The target is a LuxR family transcriptional regulator from Nitrospirota, or possibly one domain of it. Its site is mostly helical, with nonpolar side chains bordered by charged and polar ones.

Target sequence: MRTRKKKGQAMEPLQTTESLPFLTSDIDVLTALEQKGLTKREIQVLEWVARGKTNSEIGMILQISPRTASKHLEHIYTKLGVESRTAAVVVFLEMLQESGQIQKAKTRHPPPPYS

The starting design, an 85-residue minibinder: QDDSSSVIFELIEELKEALKKLLKKKASKRYAELIQEIFDAHADRVREIAERRARRRGGDDDDDDDDDEADEPLQTLIHIIQRFA

Here is the predicted structure of the unmutated complex.
């Protein structure tokens, strides 16, 4: 018995599902992902992937096709320097951990030698 | 009647508790909760897949899950533990 007619239709439109879905802390992690070049949509896809969603499920959540979600994932892999969904999830978790350490250690940012 | 699924479910629970302890030491409370939620979501996937396989053993095995995550959720759990242990 796996029918779950969940709420799916609860009319709670996230008000403006703009670009800040808040699945994670929206300050440090979002900034780091944007610094790696991820677009806002790619960040949304990555957050759902990290929560174990399949491409089909991401497509239903974001109202895109599963193939479009997969295409976003390929771009995400390139930008994160990984080759698989599992590796992308691990990198995302590392960024979460680093953000927690930054909040505890307060300001440790060695400037890049040359930019 | 094989208890392979039961063994996996018990292992997942042990890994879950181990992760909670590691995160208390290594992450802020808010980020520990997010990391645990991510772990739990993949653990739920592993349980769902195991239950479906147990049900399908007598049927066809065909299926064409393109980016099926059947193997990745378990690998993801293992990699998470390896990263924090």
């Amino acid at each position: 018995m796996r029918t779950r007619k969940k709420k799916g239709q609860a009319m709670e439109p996230l008000q403006t599902t703009e670009s800040l879905p808040f699945l994670t802390s929206d300050i440090d992690v979002l900034t780091a992902l944007e610094q790696k070049g991820l677009t806002k949509r790619e960040i949304q896809v990555l957050e759902w992937v990290a929560r174990g969603k399949t491409n089909s499920e991401i497509g239903m959540i974001l109202q895109i096709s599963p193939r479009t979600a997969s295409k976003h994932l390929e771009h995400i892999y390139t930008k994160l320097g990984v080759e698989s969904r599992t590796a992308a999830v691990v990198v995302f978790l590392e960024m979460l951990q680093e953000s927690g350490q930054i909040q505890k250690a307060k300001t440790r940012h060695p400037p890049p030698p040359y930019s | 009647q094989d208890d392979s699924s039961s063994v996996i479910f018990e292992l997942i629970e042990e890994l879950k508790e181990a992760l909670k302890k590691l995160l208390k030491k290594k992450a802020s409370k808010r980020y520990a909760e997010l990391i645990q939620e991510i772990f739990d979501a993949h653990a739920d996937r592993v349980r769902e897949i195991a239950e479906r396989r147990a049900r399908r053993r007598g049927g066809d095995d065909d299926d064409d899950d393109d980016d099926d995550e059947a193997d990745e959720p378990l690998q993801t759990l293992i990699h998470i533990i390896q990263r924090f242990a």

All structures here are models, so every effect on binding is a prediction rather than a measurement. The binder's second and fourth helices face the target's Ala50, Leu93, Leu96 and their neighbors. Each design makes replacements in the incumbent, the best binder so far.

Which direction does predicted binding move with E37I/A41G/R83H? In the second helix, Glu37 forms a salt bridge with the target's Arg51 and Ala41 rests against it; in the fourth, Arg83 pairs with the target's Glu94. Binding moves upward, making this the incumbent. The binder shifts: Ile37 lies against Arg51, Gly41 only grazes it, and His83 hydrogen-bonds to the target's Gln97. Leu34 and Ile38 also reach the target's Leu23, so nonpolar contact may outweigh the lost salt bridges, though no single replacement can take credit.

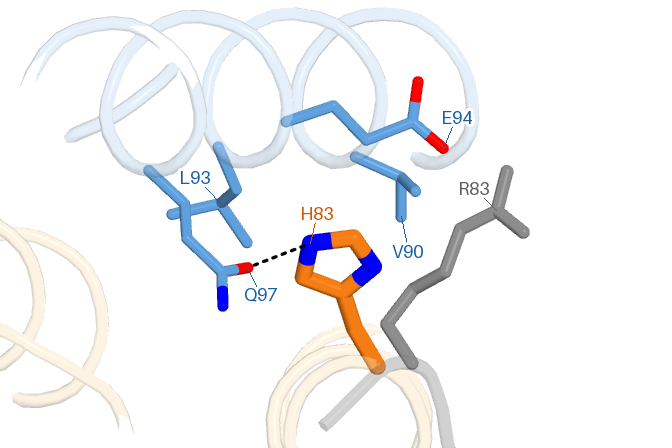
R83H beside the target's Glu94 and Gln97, with the old side chain gray, the new orange and target residues blue. Here and below, any dashes link polar atoms that lie close in one sampled model; a bond that most other predictions lack is treated as absent in the text.

If I37D were the only difference, exchanging the isoleucine against the target's Arg51 for an acid, would predicted binding remain the same? No, it would decrease. Asp37 restores the salt bridge, but Leu34 and Ile38 lose the target's Leu23. An exposed charge pair probably repays less than nonpolar packing here.

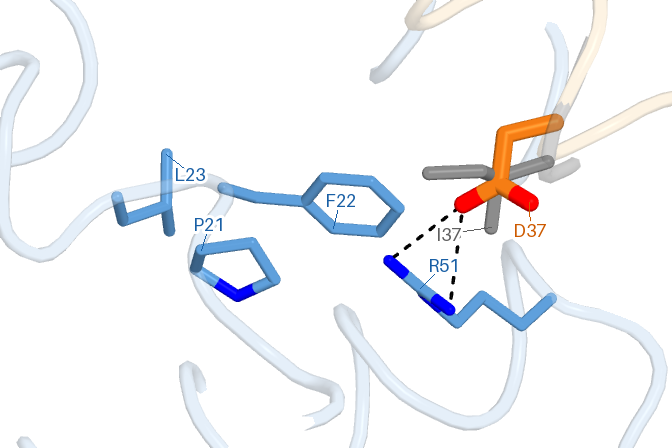
I37D near the target's Phe22, Leu23 and Arg51.

Assume Y31F is introduced in the second helix, where Tyr31 hydrogen-bonds to the target's Asp26 and touches Leu96, Ser99 and Gly100. Is binding predicted to drop? No, it is predicted to rise, and Phe31 joins the incumbent. Without its hydroxyl, the ring settles on the target's Leu93, Leu96 and Gln97, presumably burying more nonpolar surface.

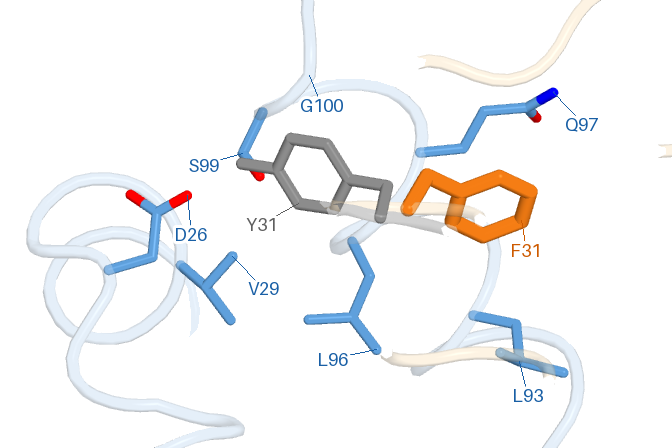
Y31F among the target's Asp26, Leu93, Leu96 and Gln97.

Gly41 skims the target's Arg51 and Gly52, while His83 contacts its Val90 and hydrogen-bonds to Glu94. Does G41E/H83K do anything to predicted binding? Yes, it weakens it. Glu41 pairs with Arg51 and Lys83 with Glu94, but the binder's His42 loses the target's Val89. The new salt bridges may not repay the cost of stripping water from their charges.

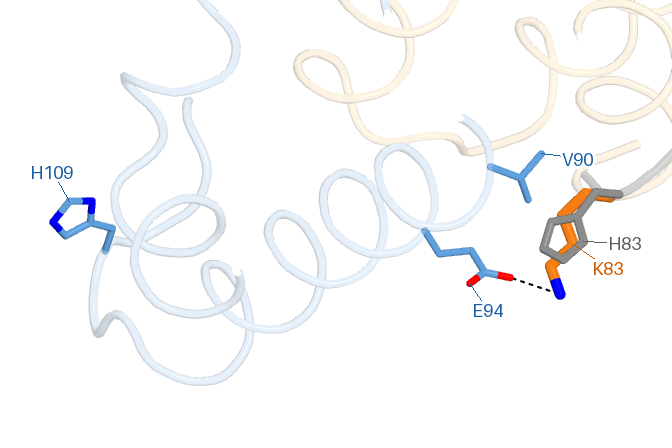
H83K beside the target's Val90 and Glu94.

Does I35L/D66N compromise predicted recognition, given that second-helix Ile35 touches the target's Leu93 and loop residue Asp66 brushes its Ser56? No, recognition is essentially unaffected, and the incumbent stays. Leu35 keeps the Leu93 contact, as suits a similar side chain, and Asn66 finds no lasting partner.

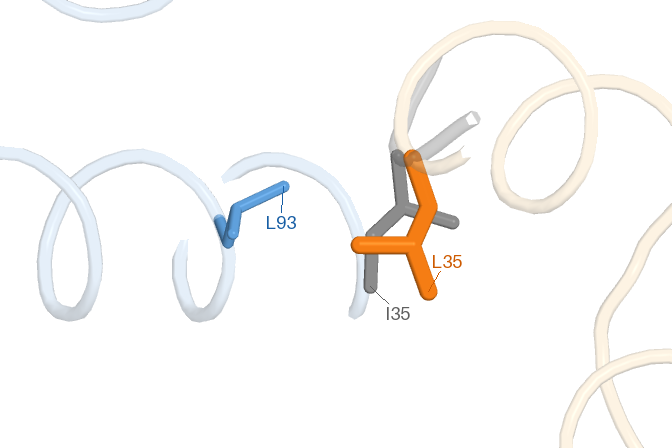
I35L beside the target's Leu93.

In the binder's loops, Ser28 grazes the target's Ile102 and Asp67 touches Thr54; in the fourth helix, Phe84 lies against its Leu93, Glu94 and Gln97. With S28A/D67P/F84Y, does the modeled binder become less sticky? Yes, much less. No reliable arrangement emerges, so contacts cannot explain the loss. A proline-stiffened loop and an added hydroxyl are both suspects.

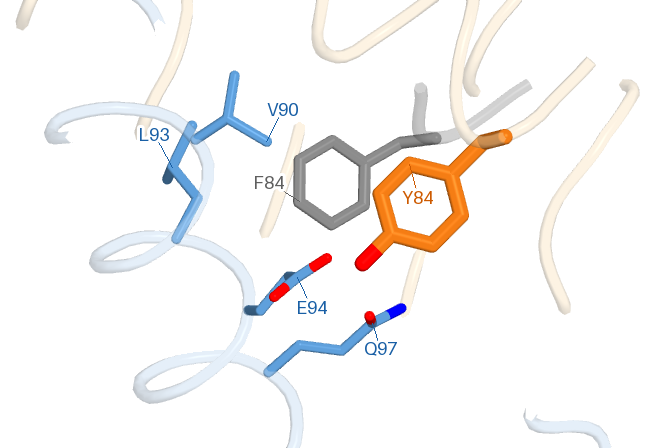
F84Y, overlaid on the incumbent's pose, near the target's Leu93, Glu94 and Gln97.

Which direction does predicted binding move with I38T, where second-helix Ile38 meets the target's Ala50, Phe92 and Leu93? It stays about flat, and Ile38 is kept. Thr38 retains only Leu93, and the contacts do not explain why this costs so little.

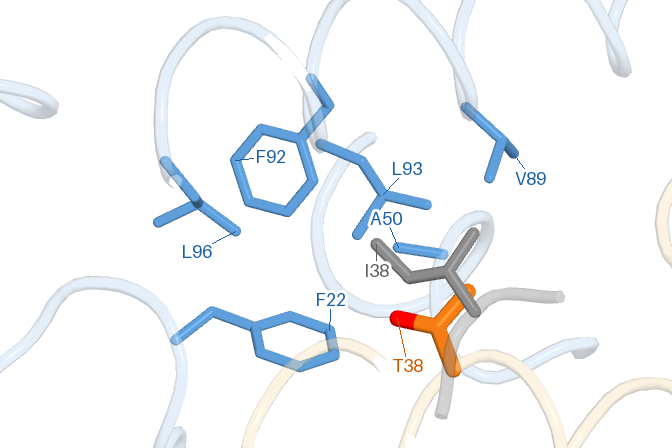
I38T near the target's Ala50, Phe92 and Leu93.

Phe31 and fourth-helix Ile80 both touch the target's Leu93, and His83 hydrogen-bonds to its Glu94. With F31H/I80V/H83R, would predicted binding remain the same? No, it would fall sharply. The binder shifts, and His31 leaves Leu93, hydrogen-bonding to the target's Asp26 and Leu96 backbone. Val80 keeps Leu93 and Arg83 pairs with Glu94. Thinner nonpolar cover is a plausible cause, though the replacements cannot be separated.

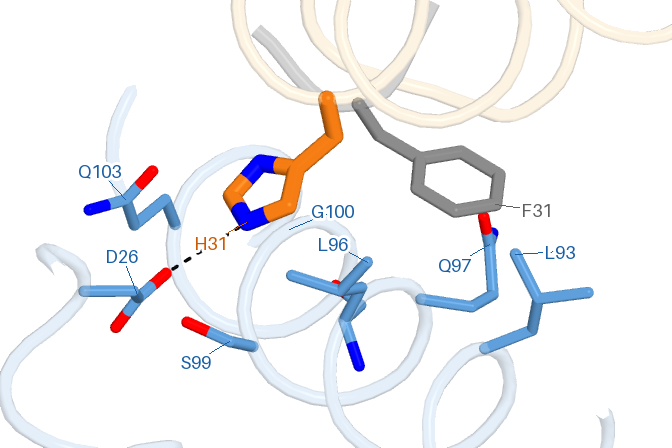
F31H among the target's Asp26, Leu93 and Leu96.

Assume R45Y/Q75H is introduced, where second-helix Arg45 touches the target's Thr54 and fourth-helix Gln75 skims Thr86. Is binding predicted to drop? Yes, steeply. The new residues keep those contacts, but Phe31, Leu34 and His83 lose the target's Leu93, Leu96 and Val90, respectively. The damage seems indirect, and its origin is unclear.

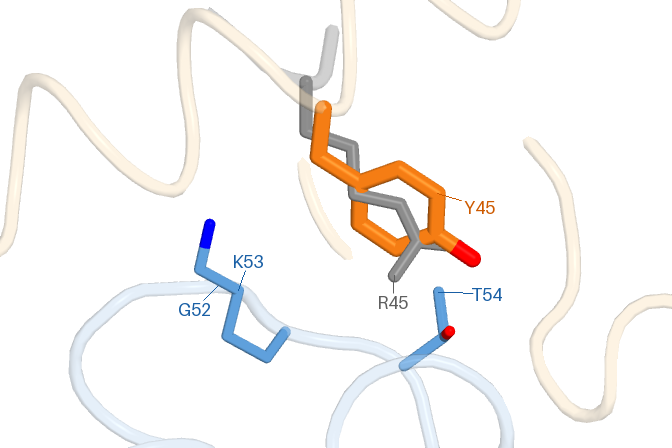
R45Y beside the target's Gly52, Lys53 and Thr54.

Second-helix Arg30 forms a salt bridge with the target's Asp26, and loop residue Asp71 hydrogen-bonds to its Arg85 backbone. Does R30Q/D71Q do anything to predicted binding? Yes, it weakens it. Neither glutamine holds a partner, and Phe31 and Leu34 slip off the target's Leu93 and Leu96. The lost polar links may have steadied that packing.

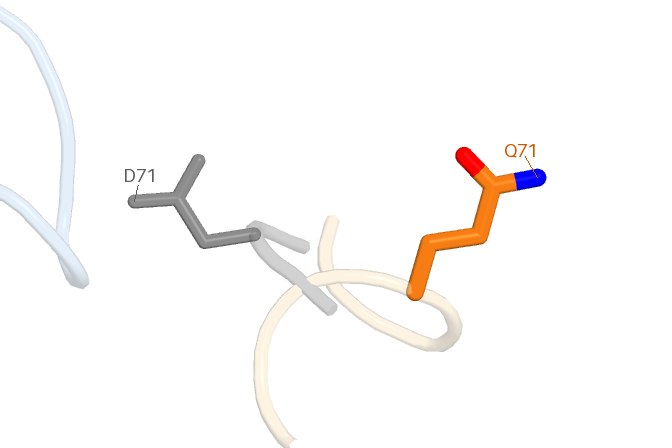
D71Q, with the old binder overlaid on the new pose and no target residue close enough to draw.

Does F31Y/D66H/D68F compromise predicted recognition, with Phe31 sitting on the target's Leu93 and loop residues Asp66 and Asp68 grazing its Ser56 and Asn55? Yes, recognition suffers. The binder shifts, Tyr31 trades Leu93 for the target's Asp26, and the new loop residues hardly engage. This agrees with the isolated Y31F result, suggesting that a polar ring is drawn away from the nonpolar patch.

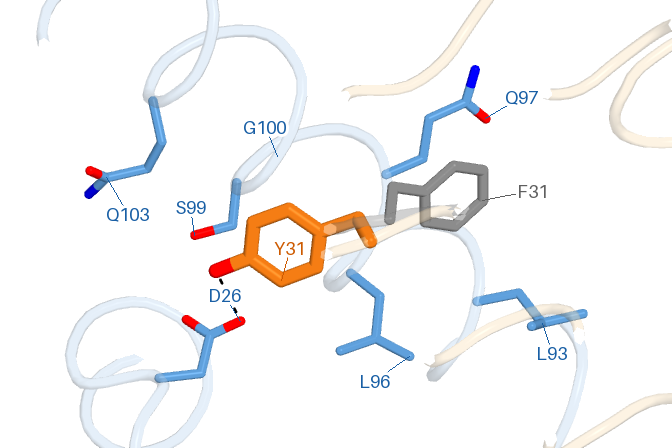
F31Y among the target's Asp26, Leu93 and Leu96.

Asp71 holds the target's Arg85 backbone, and Phe84 covers its Leu93, Glu94 and Gln97. With D71K/F84Y, does the modeled binder become less sticky? Yes, far less. The binder shifts, Lys71 has no stable partner, and Tyr84 only brushes Leu93 and Gln97. Both designs containing Tyr84 fare badly, which implicates the hydroxyl, although neither isolates it.

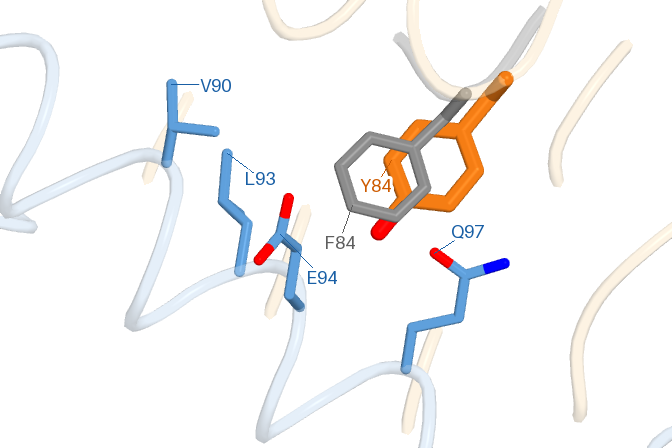
F84Y near the target's Leu93, Glu94 and Gln97.

Which direction does predicted binding move with R30K/D68L/I80L, where Arg30 pairs with the target's Asp26, Asp68 skims Asn55 and Ile80 touches Leu93? Sharply downward. Lys30 loses the salt bridge, Leu68 reaches the target's Thr54 and Arg85, and Leu80 keeps Leu93. The binder shifts and Phe31 leaves Leu93, so even conservative replacements may unsettle the fit.

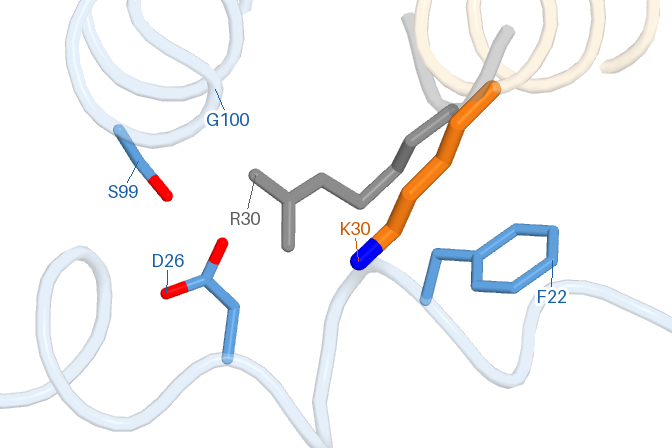
R30K near the target's Phe22 and Asp26.

If I35W were the only difference, enlarging a side chain that rests on the target's Leu93, would predicted binding remain the same? No, it would decrease greatly. Trp35 still touches Leu93, so the contacts offer no explanation. Since leucine is tolerated, tryptophan is probably too bulky.

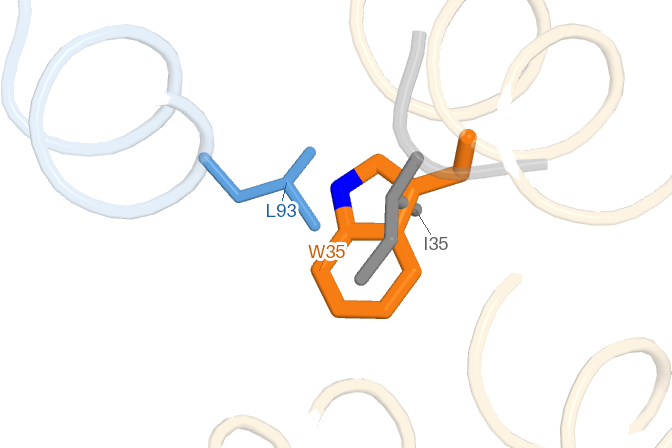
I35W beside the target's Leu93.

Assume D71G/H79A is introduced, where Asp71 bonds to the target's Arg85 backbone and fourth-helix His79 touches Thr86. Is binding predicted to drop? No, it is predicted to rise, giving a new incumbent. Both small residues only graze the target, but Glu69's backbone now hydrogen-bonds to the target's Arg85, and Arg45 to its Gly52 backbone. Added flexibility or reduced bulk may let neighbors settle. Losing Asp71 alone therefore seems unlikely to explain the declines with glutamine and lysine there.

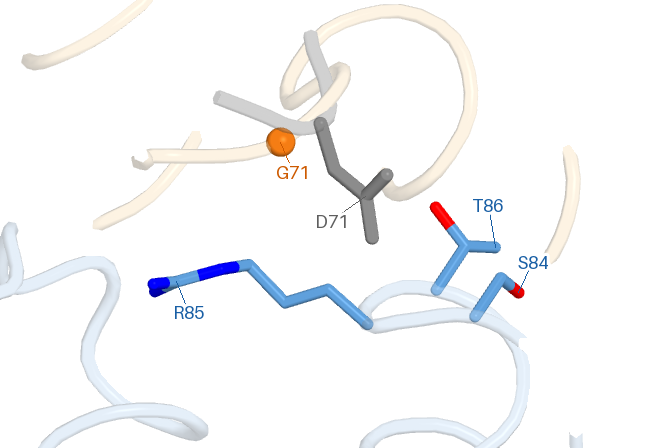
D71G near the target's Ser84, Arg85 and Thr86.

Second-helix His42 and Arg45 hydrogen-bond to the target's backbone at Ala50 and Gly52, Arg45 also pairs with its Glu57, and fourth-helix Ile78 has no regular partner. Does H42Q/R45Q/I78A do anything to predicted binding? Not really, and the incumbent stands. Gln42 bonds to the target's Val49 and Ala50 backbone, Gln45 to Gly52 and Glu57, and Ala78 stays unengaged. Hydrogen bonding apparently matters more here than charge.

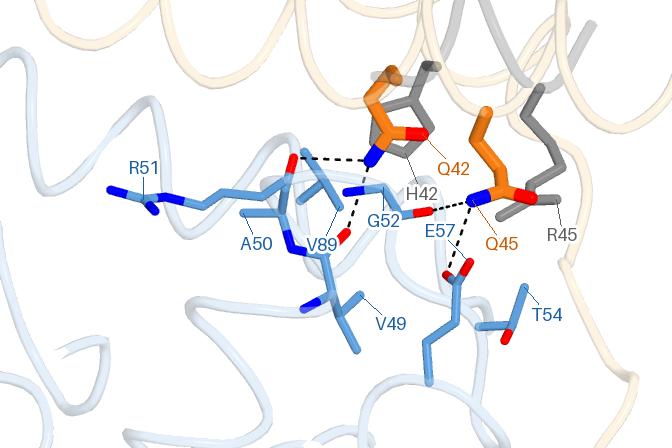
H42Q/R45Q near the target's Val49, Ala50, Gly52 and Glu57.

The best design overall carries Y31F/E37I/A41G/D71G/H79A/R83H and is predicted to bind far better than the start, with a confidently modeled interface.

Its sequence: QDDSSSVIFELIEELKEALKKLLKKKASKRFAELIQIIFDGHADRVREIAERRARRRGGDDDDDDDDDEAGEPLQTLIAIIQHFA

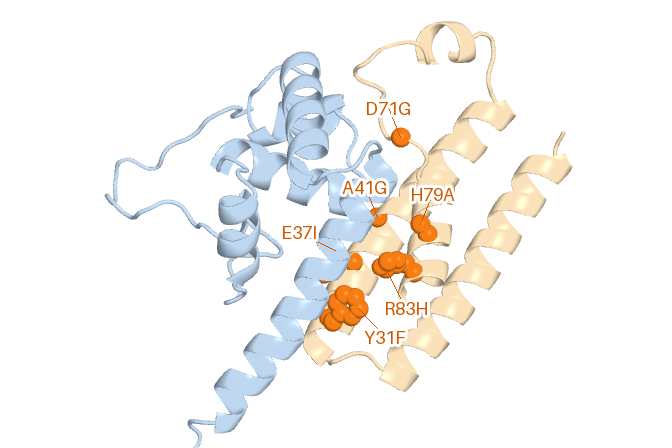
The final complex, with the target pale blue, the binder pale orange and side chains that differ from the start as orange spheres.

What does this target want? The predictions favor nonpolar cover around its Leu93 and Leu96, supplied by the binder's Phe31, Leu34, Ile35, Ile38, Ile80 and Phe84. Phenylalanine outperforms tyrosine at 31, position 35 accepts isoleucine or leucine, and 38 tolerates threonine. Isoleucine at 37, finally resting on the target's Phe22, is preferred to aspartate.

Around that patch, the models favor hydrogen-bond donors at binder positions 42 and 45 for the target's backbone, with Thr76 bonding to its Thr86 and His83 to its Glu94. Small residues at 41, 71 and 79 accompany the gains, though none is tested alone. The predictions discourage tryptophan at 35, polar rings at 31, and trading nonpolar packing for salt bridges; more tentatively, they also argue against tyrosine at 45 or 84 and against replacing Arg30.